# Tuning a nanobody against a Hymenobacter VapC toxin

The target was a VapC family toxin from a type II toxin-antitoxin system in Hymenobacter.

Target sequence: MRHFFVDTNVLIDYLSGREPFASDAAVLFDLAFTGRVTLYAASISFSNCHYIISRQYRTLNARALLADILPWLAVTDVSADVIAQGLTSGFTDFEDALQYYSARSNPLVEAIVTRNGKDFTLANIPVMEPALAIMLA

Starting nanobody: QVQLQESGGGLVQAGGSLRLSCAASGTIFKHMAMGWYRQAPGKQREWVAGILSTGETEYADFVKGRFTISRDNAKNTVFLQMNSLKPEDTAVYYCNRGGRGEPKRGLPWGKGTQVTVSS

A model of the two together, with the target as the first chain:
Amino acid sequence: MRHFFVDTNVLIDYLSGREPFASDAAVLFDLAFTGRVTLYAASISFSNCHYIISRQYRTLNARALLADILPWLAVTDVSADVIAQGLTSGFTDFEDALQYYSARSNPLVEAIVTRNGKDFTLANIPVMEPALAIMLA
Amino acid sequence: QVQLQESGGGLVQAGGSLRLSCAASGTIFKHMAMGWYRQAPGKQREWVAGILSTGETEYADFVKGRFTISRDNAKNTVFLQMNSLKPEDTAVYYCNRGGRGEPKRGLPWGKGTQVTVSS
């Protein structure tokens, strides 16, 4: 059983259907739907997905989409400790810091799945694109 | 919320065929793995077949090539073609998200469609 954390952008790719990224995201989620991987997402990612989808994909019902996938995600909390670590981190993007430290607070999470590995250059666990995550599952 | 409507069941003699349909709404159907499940009286609900977003399919061992799962993403519909039916196939048939194995706890279920196979 592999344990992969997906960042906010992978969630948006999946929920919005935006290409060229949605196809790999859909395959990754197929692995979660069939119980072959456990996918993790930060609680703050739900808020950010809702915001982006509501503004940029107005024909979609962001709340309904998030409710549809929630049963297949293990949600990582953004606790006070996660916030403290993010505030003192070297991450350029504060949301990325919160995602990273929330992922690290769960010892089962073995890798971060993102299209933009440059956003997680400070990570001390593997960072991979969805295509590589699919191959390793 | 996801709404699921199963249809196509009925009474059929052993060796006969039926085609089940499942209409899904309120979800990103084309991106979701979908599955068929069944429940005989007094038994637990069991997985029958699954189809991934890619179209890849998987079947429970007891199917033995007799059933075929397919999907029509334009109609948000999943199908189960059942051939060479046996009395042991008598059950209420359900669809749901998940595509394989035990259904996810807490998911909503449709009413199902009754399949009765007479000897």

Residues are numbered sequentially along each chain, without an antibody numbering scheme. The site was largely helical, mixing hydrophobic side chains with the acidic D30 and D68. The binder's CDR1 loop reached target Y14, L15 and F33, CDR2 met target D30, and CDR3 lay against target P71 and W72, with binder R97 forming a salt bridge to target D68.

All structures here were predicted, and every verdict on binding was computed from them rather than measured.

## L52Y and T54V

In CDR2, L52 rested against target D30, while T54 grazed target V27 and D30. Compared with the starting design, L52Y with T54V produced much looser predicted binding.

The variant could not be placed reliably on the target and was dropped. Tyrosine may have been too bulky, but the loss of threonine's hydroxyl could also have mattered.

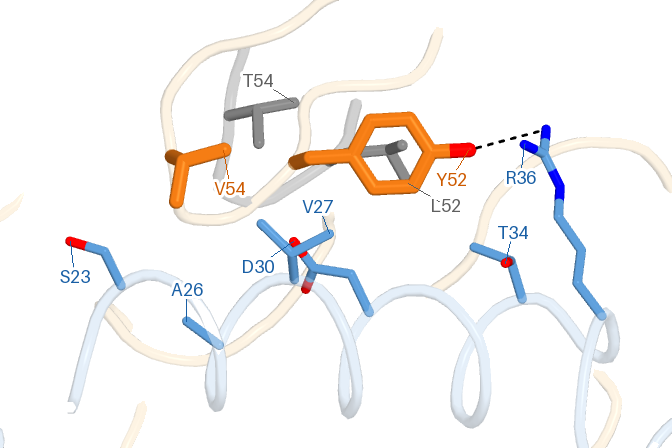
L52Y and T54V near target V27, D30 and T34, with old side chains in gray, new ones in orange and target residues in blue. Dashes in these pictures mark polar contacts in a single prediction; only those that persist from model to model count as bonds in the text.

## M32L and G99F

Binder M32 in CDR1 leaned on target F33, and G99 in CDR3 just reached target T34. Together, M32L and G99F were predicted to make a far poorer binder.

No trustworthy pose emerged to show which mutation was responsible, and neither was kept.

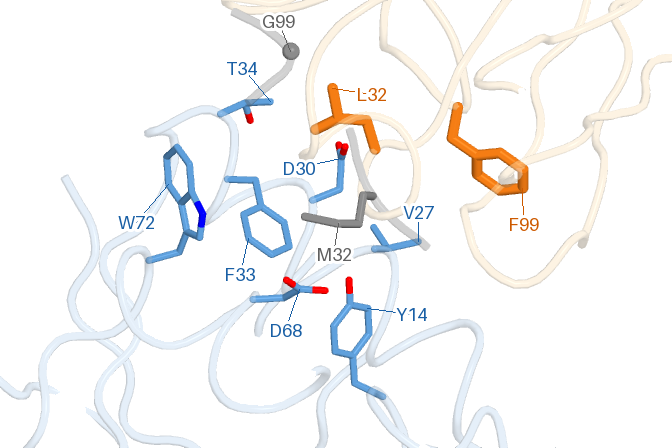
M32L and G99F among target Y14, F33, T34 and W72.

## M32L

This variant carried M32L alone, replacing the methionine against target F33. The model said it weakened the interface.

Leucine only brushed target Y14, F33 and D68. Nearby, binder T27 lost its hydrogen bond to target D68, and binder I28 came away from target L15 and L65. Flexible methionine probably seated CDR1 better than branched leucine did, and it stayed.

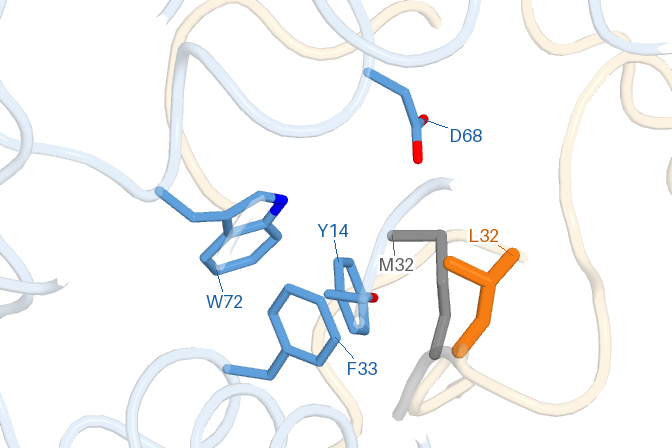
M32L beside target Y14, F33, D68 and W72.

## I28V and K104R

I28 in CDR1 nestled against target L15 and L65. K104 in CDR3 lay across target P71 and W72, hydrogen bonding to the proline's backbone. Combining I28V and K104R gave much looser computed binding than the start.

With no dependable pose, the cause remained open: valine offers less hydrophobic surface, and arginine has a broader tip than lysine. Both were discarded.

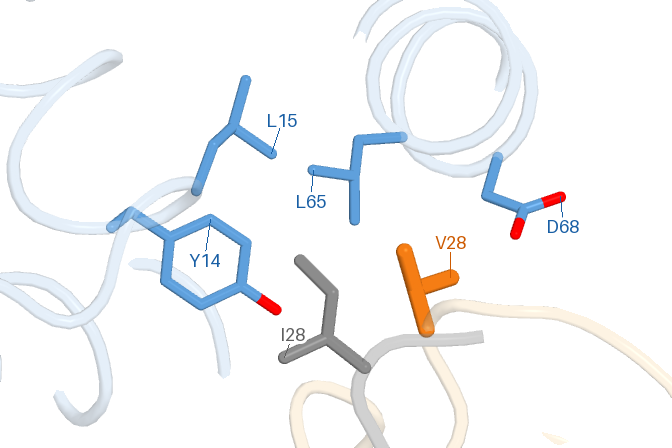
I28V near target Y14, L15 and L65.

## L107F

L107 in CDR3 sat against the rings of target P71 and W72. L107F was predicted to leave the nanobody a far poorer binder.

The model found no convincing way to seat it, perhaps because a rigid ring did not fit where leucine had. The starting design remained the best so far.

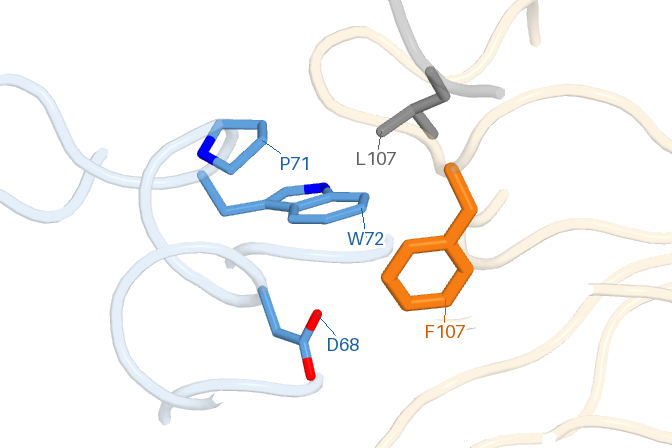
L107F laid onto the earlier design's pose, near target D68, P71 and W72.

## G26R

G26 in CDR1 made only glancing contact with target D68. According to the model, G26R strengthened the interface, and it was carried forward.

Arginine merely skimmed target N61 and D68, so direct contacts explain little. A positive charge near the acidic D68 may have helped, as might a less flexible backbone.

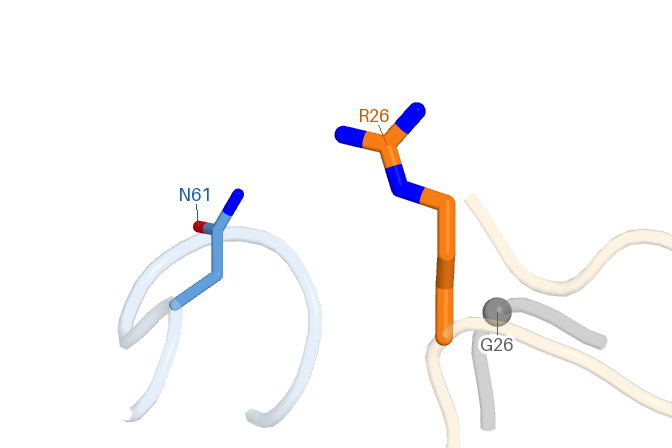
G26R beside target N61.

## H31Y

H31 in CDR1 pressed against target Y14 and A26 and exchanged hydrogen bonds with Y14. Compared with the best design so far, H31Y produced tighter predicted binding, and it joined G26R.

Tyrosine kept that packing and the bond from its own backbone to target Y14. It gave up the bond to Y14's backbone, but reached target G17 and A22 and hydrogen bonded to target E19. The larger ring apparently filled spare room while bringing its hydroxyl to a polar partner.

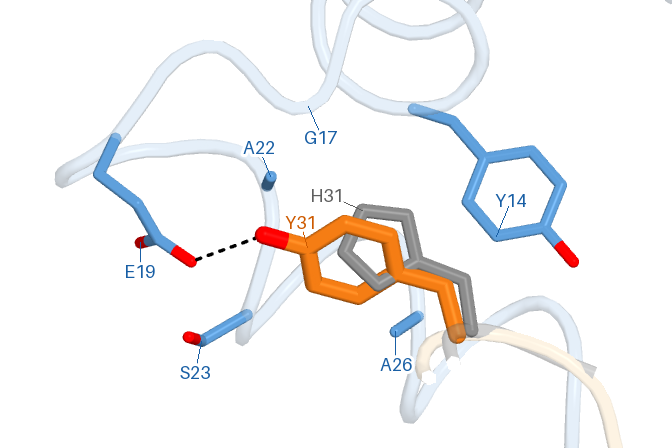
H31Y among target Y14, G17, E19, A22 and A26.

## R26G and T57I

By now, binder R26 rested on target A64, while T57 in CDR2 had no lasting contact. R26G with T57I was predicted to make a much poorer binder, and the pair was dropped.

Glycine only grazed target L65, and I57 found no steady partner. The pose shifted, separating binder I28 from target L65 and binder L107 from target W72. Losing the arginine is a plausible cause, though T57I was never tested alone.

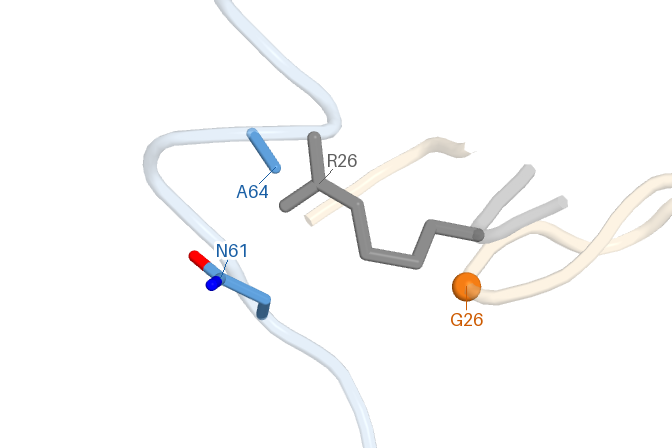
R26G near target N61 and A64.

## G99F

G99 in CDR3 lightly touched target F33 and T34. The model said G99F alone greatly weakened the interface.

Phenylalanine settled on target T34 and binder R105 met target P71, but binder R97 lost target W72, and binder L107 lost both P71 and W72. The added bulk seems to have pushed CDR3 out of position, so glycine stayed.

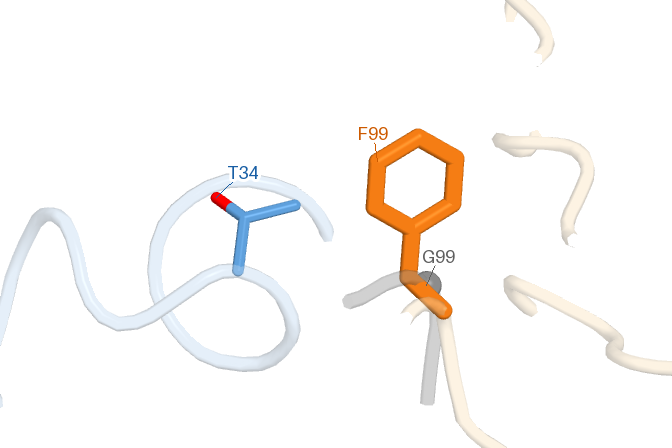
G99F beside target T34.

## G99I and L107Y

Binder G99 lay close to target F33 and T34, and binder L107 covered target P71 and W72. Against the best design so far, G99I with L107Y gave far looser modelled binding.

I99 contacted target T34, while Y107 sat against target D68 instead of the two rings. Binder R97 and R105 picked up packing, but either larger side chain could have distorted the loop. Neither was kept.

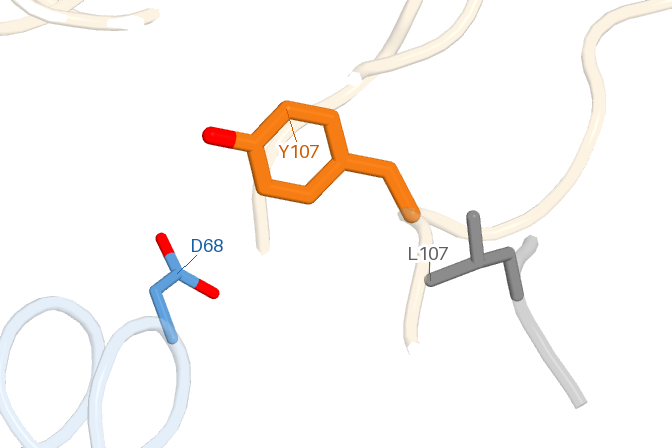
L107Y near target D68, with the old binder laid onto the new pose.

## E102R

E102 in CDR3 had no consistent contact with the target. The charge reversal E102R was predicted to leave binding about the same.

Arginine found no steady partner either, suggesting that this position faced solvent. New contacts elsewhere, including a hydrogen bond from binder R100 to the backbone of target T34, brought no clear benefit, and the mutation was left out.

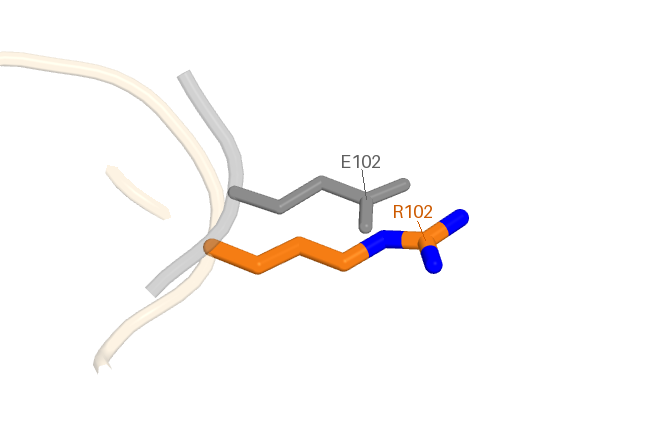
E102R, with no target residue close enough to draw.

## L52K

L52K put a positive charge in place of the CDR2 leucine lying against target D30. In the model, it weakened the interface sharply.

Lysine lay along target D30 and T34 but formed no salt bridge. Partly burying a charge without pairing it may have been costly. Leucine was retained.

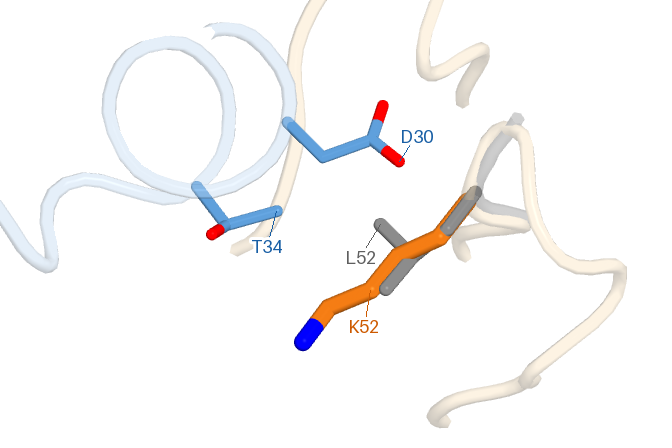
L52K beside target D30 and T34.

## R105Y and L107I

In CDR3, R105 had no stable contact, while L107 rested on target P71 and W72. Compared with the best design so far, R105Y with L107I produced tighter predicted binding, and both were adopted.

Y105 packed against target L70 and P71 and made a backbone hydrogen bond with P71, which I107 also touched. Binder P103 now covered target P71 and W72, and binder G101 bonded to the backbone of target F33. Some contacts went, including binder I28 with target L15 and binder R97 with target W72. CDR3 seems to have found a better overall fit, though neither mutation can be credited alone.

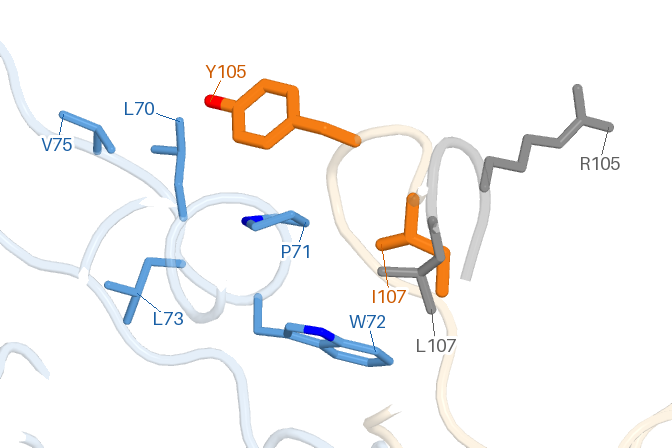
R105Y and L107I near target L70, P71 and W72.

## R26G and T27L

In this design, binder R26 brushed target N61 and L65, and its CDR1 neighbour T27 had no persistent contact. R26G with T27L was predicted to leave a far poorer binder, and both were rejected.

Neither new residue engaged the target steadily. Although binder R97 and I107 gained contacts, binder V2, R100 and G101 lost theirs with target D68, T34 and F33, respectively. This stretch of CDR1 may influence how the whole nanobody sits.

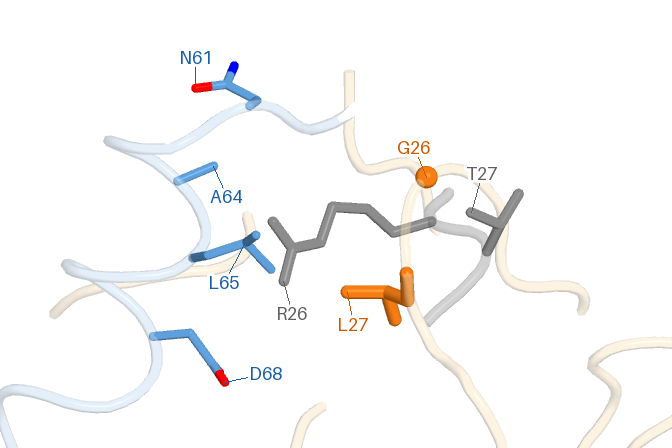
R26G and T27L near target N61, A64, L65 and D68.

## G99F alongside Y105 and I107

In the revised CDR3, G99 shared a backbone hydrogen bond with target F33. The model said G99F greatly weakened this interface.

Phenylalanine leaned on target F33 and T34, but the hydrogen bond disappeared, as did the packing of binder V2 on target D68 and binder R100 on target T34. Glycine probably allowed a closer backbone approach, and it was kept.

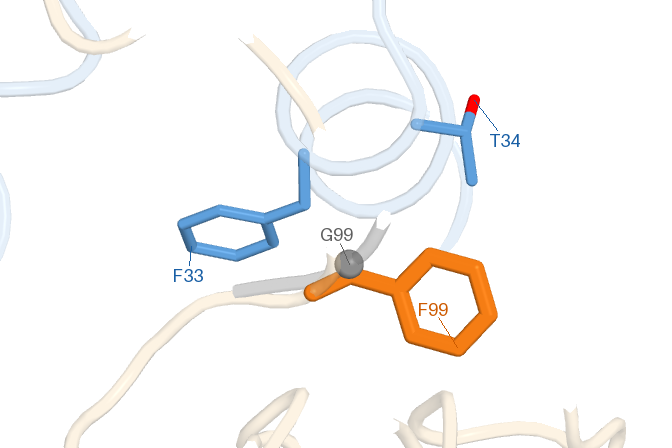
G99F beside target F33 and T34.

## The design with G26R, H31Y, R105Y and L107I

The best design overall carried these four mutations. It had a confidently modelled interface and was predicted to bind far better than the start.

Final sequence: QVQLQESGGGLVQAGGSLRLSCAASRTIFKYMAMGWYRQAPGKQREWVAGILSTGETEYADFVKGRFTISRDNAKNTVFLQMNSLKPEDTAVYYCNRGGRGEPKYGIPWGKGTQVTVSS

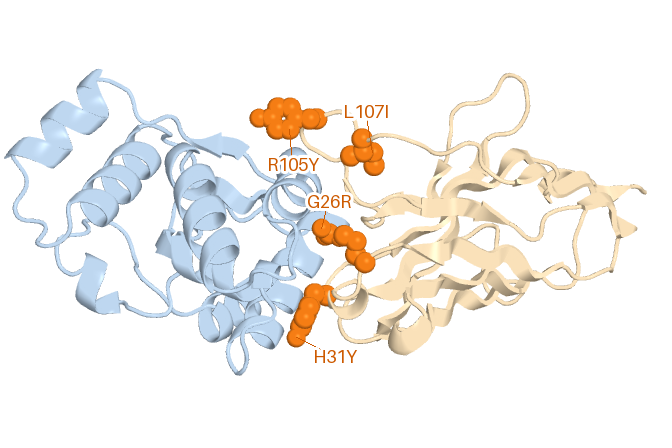
The final complex, with the target in pale blue, the binder in pale orange and the mutated side chains as orange spheres.

## What this target wants

In CDR1, the predictions favor tyrosine at 31, spanning target Y14, A22 and A26 and bonding to target E19. They prefer methionine to leucine at binder position 32, and arginine to glycine at 26, despite its sparse contacts.

At the target's acidic residues, the favored design sets binder L52 and a hydrogen-bonding S53 against D30, and pairs binder R97 with D68. Opposite charge alone was not enough, as lysine at 52 showed.

In CDR3, the predictions favor glycines at 99 and 101 for backbone bonds to target F33, with binder P103, Y105 and I107 covering the hydrophobic patch around target P71. They argue against bulk at binder position 99 and aromatic rings at 107, while the charge at 102 appears to matter little.